Biochemist: A binder has to grip a helical surface where leucines and aromatic rings lie among polar and charged side chains, and covering any of those polar groups costs it water. The target is Stage V sporulation protein T from Eisenbergiella, possibly just one domain of it.

Target sequence: MGIIRYFDKLGRIVIPKEIRDALHMKNESPVEISVNGQSIILEKHYKLKDLRSLCSTFLKAYIETCSGVCIICSTEQVLAVRGVSLSTDIFLSPHVSTYISRLEVYLYDEQNPLSLTGHDKYLIEALYPIGTFDSPLGAVILLHYGKASQSQLACVKLLASMLTELTQSN

Starting minibinder: SIIEYMLEKIRELIRDRKRYLKKYAKKAYYSDYSDDYSDDDYYYYYRRRRSSRRRRKADEAIIKFLEILLKFFREKLSQ

The two are predicted to dock like this:
């Protein structure tokens, strides 16, 4: 059931708060606008989506260097994955999103394990955020398949650092 | 271009890491030359040596990772 709204004389339209809340779209959040047939599509914009091809290249290099399953995500969704049959664009658990928004590193803790989505069996071995305190953008995540080596953690941490630098170099 | 920027940054990171690894190898050699070991000194020596080895392995993995990235970004640039 649709909601009727009118464009004003400047072509502006207000998206109802109920819809914004249901889609987890905050005030001042960036939004992509596209056209599909006779419809206007509004989607959340994630800066790392613009770098998806580069993210894929980074993960390709990671899997040739290190064992394990490495994921690059936005603040809310998986953007790139190699080594498992996870779909991109699946949503992260709120706990994971909270780590990212606070730019906090997570390292596997048996007493407080962190689920990737909350709906699957994948636990996180390491999470290194991408971004800055003013602009959290996502994370590089290593899935838990046993204790990670110092080499795995070093490469994952470096990858997050390089992605942060890329988003700041413009 | 963004790819050319990445290539330059990757080259710098590889150079810096290799230079650091050379210095670390010299320091590890010098540290291993300590003569007077007590039981406490021996324990400290083993812990320090094990930590140094893990760090060298991590630095070698980083260099390999960066070298593979360099290869892939060069391939992208040539398209």

Structural biologist: The structures and binding effects are all computed, not measured, and may be mistaken. Each step is compared with the best design so far.

Biochemist: What happens with Phe65→Tyr and Phe73→Gly, in the binder's second helix?

Structural biologist: Predicted binding is much weaker. Tyr65 hydrogen-bonds to the backbone of target Phe58, but loses the phenylalanine's contacts with target Thr65, Cys155 and Leu158. Glycine gives up the packing against target Leu54, Thr57 and Phe58, and also favors helices poorly. Either swap could be responsible.

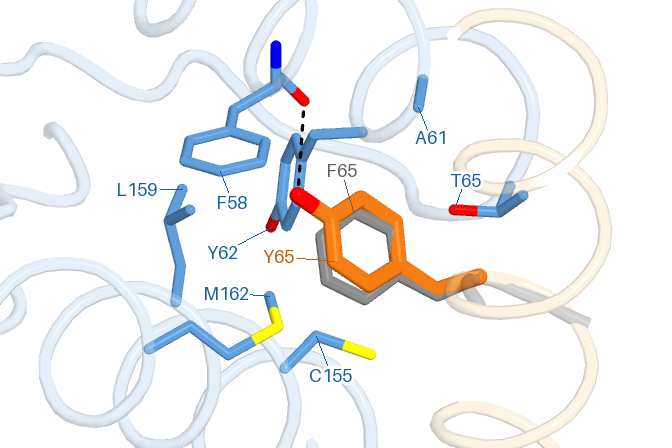
Phe65→Tyr near target Phe58, Ala61 and Tyr62, with the old side chain gray, the new one orange and target residues blue. Each close-up shows one of several predicted models, with close polar atoms joined by dashes; the text follows the consensus of the predictions, so the two can differ.

Biochemist: And Phe73→Leu with Lys76→Thr?

Structural biologist: The pair is predicted to destabilize the complex greatly. Leu73 only grazes target Leu54 and Thr57, while Thr76 loses the lysine's hydrogen bond to target Ser53. Both replacements may simply be too short.

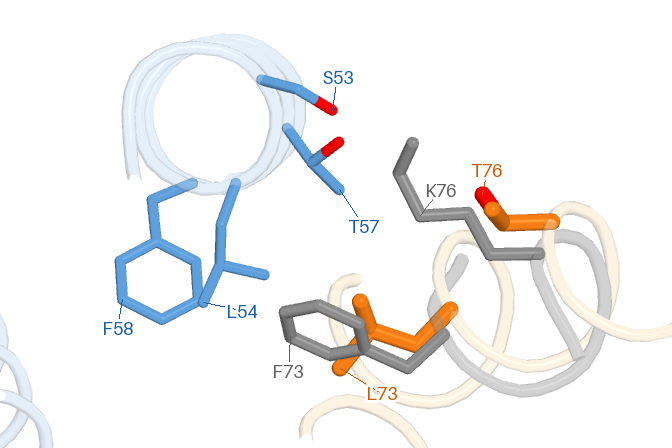
Phe73→Leu and Lys76→Thr beside target Ser53, Leu54, Thr57 and Phe58.

Biochemist: What about Lys64→His and Phe73→Met?

Structural biologist: Predicted affinity is about the same, so the starting design stays. His64 rests against target Thr65, as lysine did. Met73 retains only target Leu54, yet its long, flexible nonpolar chain seems an adequate substitute for the ring.

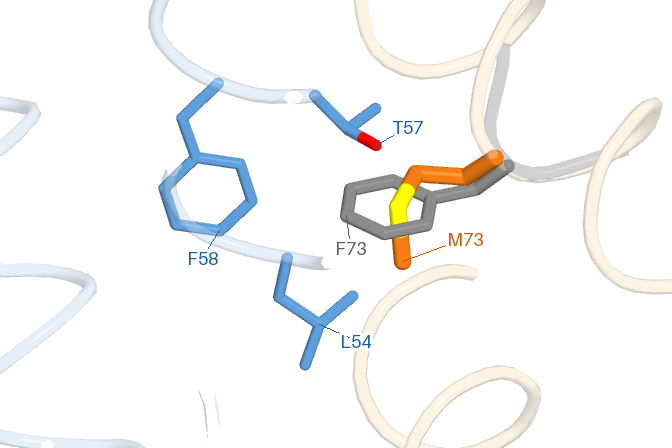
Phe73→Met with target Leu54, Thr57 and Phe58.

Biochemist: Earlier in that helix, Arg54→Lys and Ala58→Ile?

Structural biologist: The modelled interaction hardly changes, and neither swap is kept. Both positions touch target Gln150 before and after. Binder Lys57 and Ala61 lose hold of target Ser151, and binder Phe65 of target Thr65, without an apparent net cost.

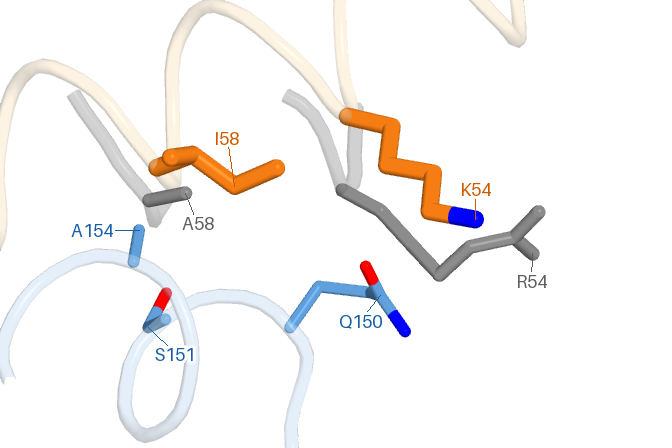
Arg54→Lys and Ala58→Ile near target Gln150, Ser151 and Ala154.

Biochemist: How do Phe65→Arg and Leu69→Met fare?

Structural biologist: They rank far lower. No reliable bound arrangement emerges, so the new contacts are unknown. Binder Phe65 and Leu69 both covered largely nonpolar target surface, and I suspect that arginine's charge is costly to bury there.

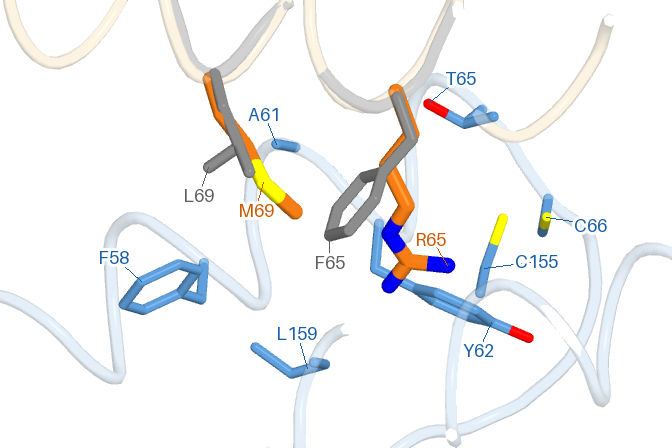
Phe65→Arg and Leu69→Met, overlaid on the earlier pose, near target Phe58, Ala61 and Tyr62.

Biochemist: Suppose Ala58→Ile is paired with Leu69→Met.

Structural biologist: Predicted binding is stronger, and this becomes the best design so far. Ile58 touches target Gln150, and Met69 meets target Phe58, Ala61 and Met162, just as their predecessors did, so the contacts don't explain the gain. Flexible methionine may fit more snugly, but neither swap appears alone. Its acceptance here does point to arginine as the trouble in the previous step.

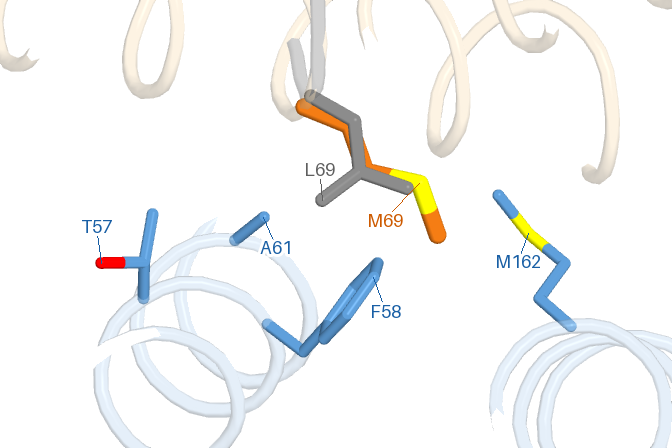
Leu69→Met among target Thr57, Phe58, Ala61 and Met162.

Biochemist: Building on that, Ile62→Trp and Phe73→Ile?

Structural biologist: The modelled interaction gets much weaker, and the binder's placement becomes uncertain. Binder Ile62 sat against target Ala154, where tryptophan might not have room. Branched isoleucine at 73 might also lack the reach of phenylalanine or methionine.

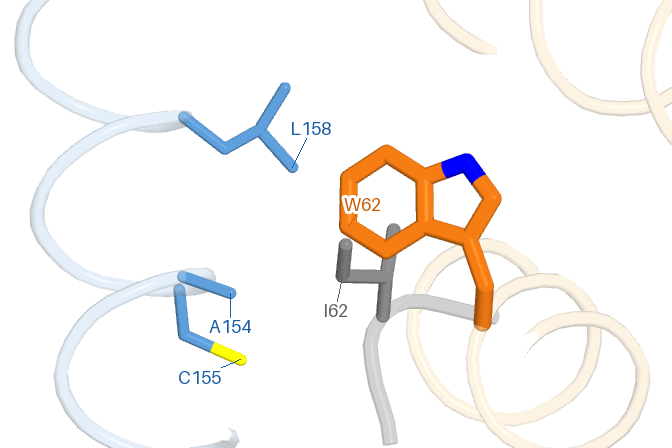
Ile62→Trp, overlaid on the earlier pose, beside target Ala154, Cys155 and Leu158.

Biochemist: What of Ile2→Asn, in the first helix, with Ile58→Phe?

Structural biologist: Predicted affinity is far lower, with no dependable model of the complex. Binder Ile2 lay against target Leu54 and Leu166, which offer a polar amide little in return for its lost water. A bulky ring beside target Gln150 could contribute too.

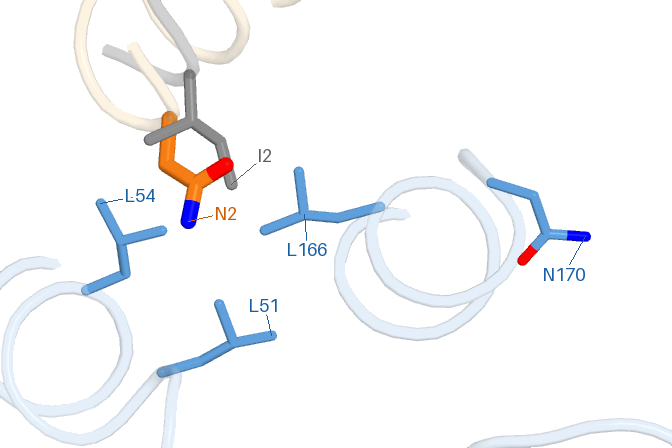
Ile2→Asn near target Leu51, Leu54, Leu166 and Asn170.

Biochemist: And Lys9→Val with Lys64→Gln?

Structural biologist: The design ranks about level and isn't carried forward. Gln64 keeps the contact with target Thr65. Val9 loses the salt bridge to target Glu165 and finds no lasting partner, suggesting that this ion pair adds little, as is common when water competes for the charges.

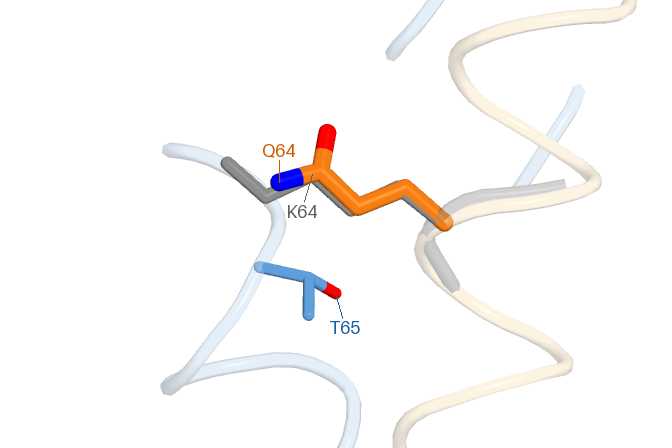
Lys64→Gln next to target Thr65.

Biochemist: What do Leu13→Glu and Phe73→Tyr do?

Structural biologist: They are predicted to destabilize the complex severely, leaving no trustworthy pose. Binder Leu13 leaned on target Met162, an unpromising neighbor for a carboxylate. Tyrosine would bring a hydroxyl toward target Leu54 and Phe58. Either polar group could be the problem.

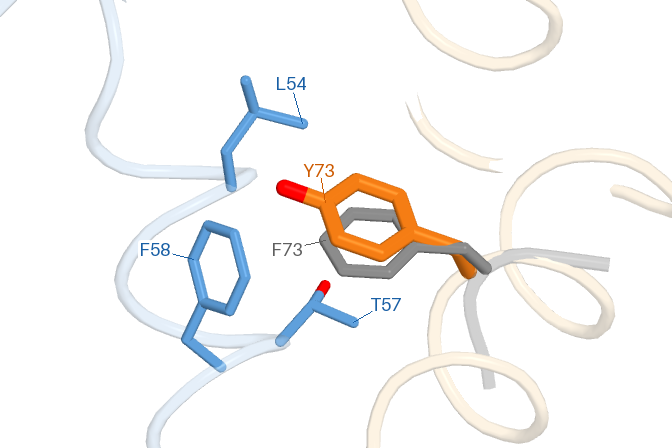
Phe73→Tyr, overlaid on the earlier pose, with target Leu54, Thr57 and Phe58.

Biochemist: Then Lys9→Ala and Phe65→Lys?

Structural biologist: Predicted binding is far weaker, and the new contacts can't be assigned. Losing the salt bridge was tolerated with valine, so suspicion falls on Lys65, which puts a charge where the ring met target Ala61, Tyr62 and Cys155.

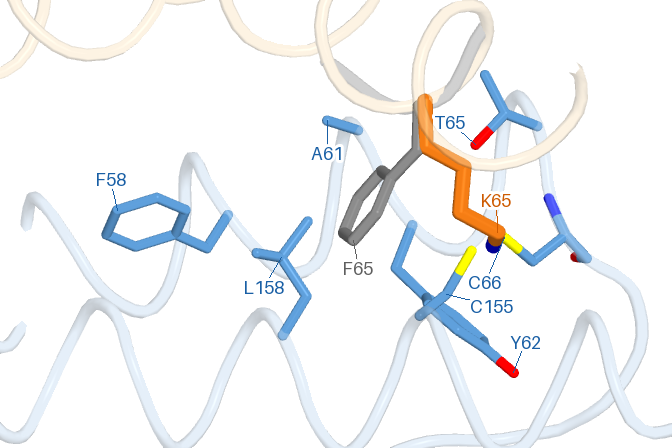
Phe65→Lys, overlaid on the earlier pose, among target Ala61, Tyr62 and Cys155.

Biochemist: Near the binder's C terminus, Phe72→Leu and Ser78→Ala?

Structural biologist: Predicted affinity barely moves, so the best design so far stands. Leu72 keeps target Lys60 and Ala61, trading Glu64 for Thr57; an aromatic ring seems optional here. Neither residue at binder position 78 steadily touches the target.

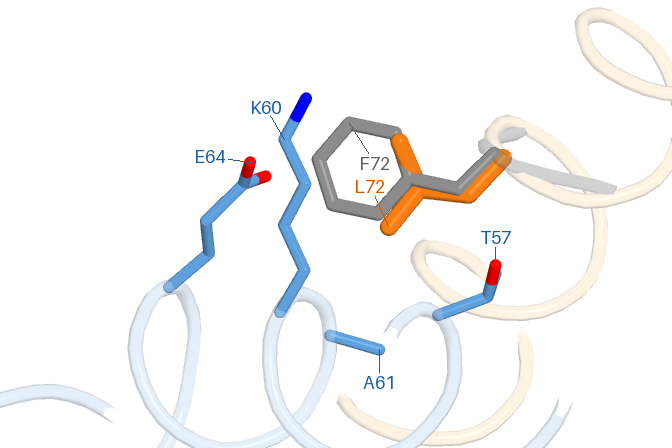
Phe72→Leu beside target Thr57, Lys60, Ala61 and Glu64.

Biochemist: Back in the first helix, Met6→Ile and Lys9→Met?

Structural biologist: These are predicted to stabilize the complex, and both are carried forward. Ile6 keeps target Phe58 and Leu166 and adds Leu54. Met9 gives up the salt bridge but still lies along target Glu165, now also reaching Met162 and Leu166. Broader hydrophobic coverage is the likely reason, though the credit can't be divided.

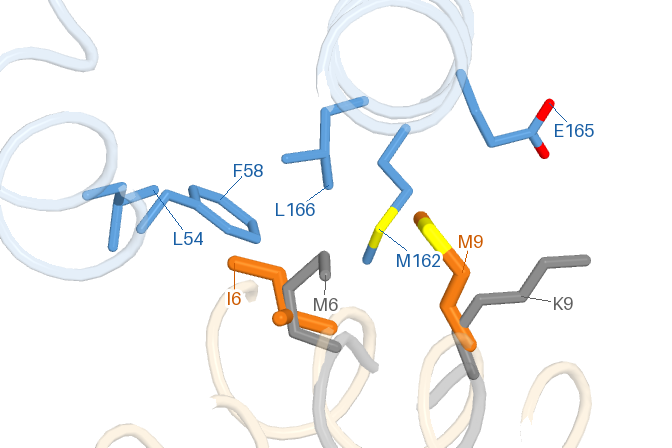
Met6→Ile and Lys9→Met with target Leu54, Phe58, Met162, Glu165 and Leu166.

Biochemist: How about Ile3→Met and Phe65→Val?

Structural biologist: That variant ranks much lower and has no convincing bound position. Binder Ile3 only brushed target Leu54, whereas binder Phe65 nestled among target Ala61, Tyr62, Cys155 and Leu159. Valine probably leaves that space underfilled, nonpolar though it is.

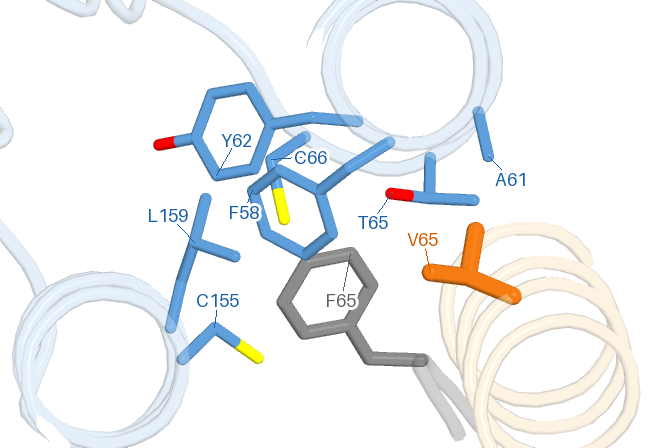
Phe65→Val among target Ala61, Tyr62, Cys155 and Leu159.

Biochemist: And Phe72→Leu together with Lys76→Arg?

Structural biologist: The modelled interaction is essentially unchanged, and the swaps aren't kept. Leu72 shifts toward target Thr57 as before. Arg76 preserves the hydrogen bond to target Ser53 and adds bonds to its backbone and to Thr57, but no longer touches Leu54. The new bonds may merely replace ones to water.

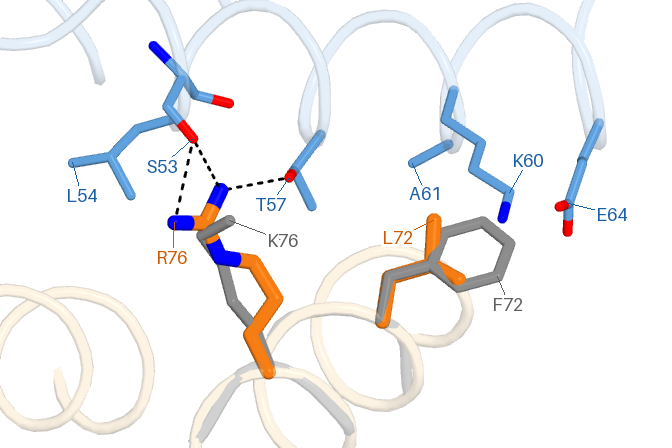
Phe72→Leu and Lys76→Arg near target Ser53, Thr57, Lys60 and Ala61.

Biochemist: What comes of Tyr5→Arg and Leu13→Ile?

Structural biologist: Predicted affinity is lower. Binder Tyr5 hydrogen-bonded to target Glu165 and lay against Leu166 and Ser169; arginine only skims that area, despite the opposite charge nearby. Ile13 still touches target Met162, while binder Phe65 loses target Leu159 and binder Lys76 loses target Leu54. The missing tyrosine is a plausible cause, but isn't isolated.

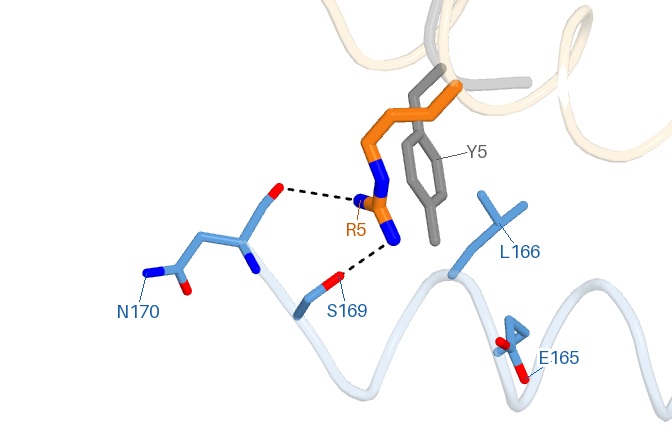
Tyr5→Arg beside target Glu165, Leu166, Ser169 and Asn170.

Biochemist: Which design comes out best overall?

Structural biologist: The one carrying Met6→Ile, Lys9→Met, Ala58→Ile and Leu69→Met. It ranks higher than the start, and its predicted interface is confident.

Final sequence: SIIEYILEMIRELIRDRKRYLKKYAKKAYYSDYSDDYSDDDYYYYYRRRRSSRRRRKIDEAIIKFLEIMLKFFREKLSQ

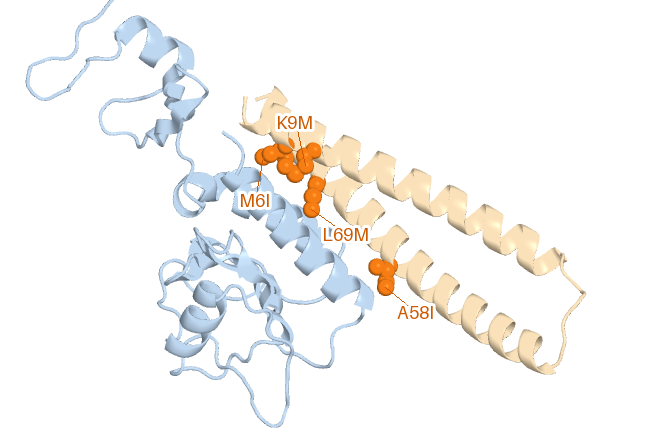
The whole final complex, with the target pale blue, the binder pale orange and side chains that differ from the start as orange spheres.

Biochemist: So what does this target want from a binder?

Structural biologist: The predictions favor continuous nonpolar cover over target Leu54, Phe58, Ala61, Met162 and Leu166. The binder's first helix supplies Ile2, Ile6, Met9 and Leu13, with Tyr5 bonding to target Glu165. The second supplies Phe65 against target Tyr62 and Cys155, Ile62 and Leu66 alongside, Met69, and phenylalanine or perhaps methionine at 73.

Toward the edges, binder position 64 accepts lysine, histidine or glutamine, 72 phenylalanine or leucine, and 76 lysine or arginine within reach of target Ser53. Although the swaps came in pairs, the predictions argue against charge, a hydroxyl or a small side chain at binder position 65, shorter or more polar residues at 73, and probably polar ones at 2 and 13. They favor well-fitted hydrophobic packing over extra hydrogen bonds at the rim.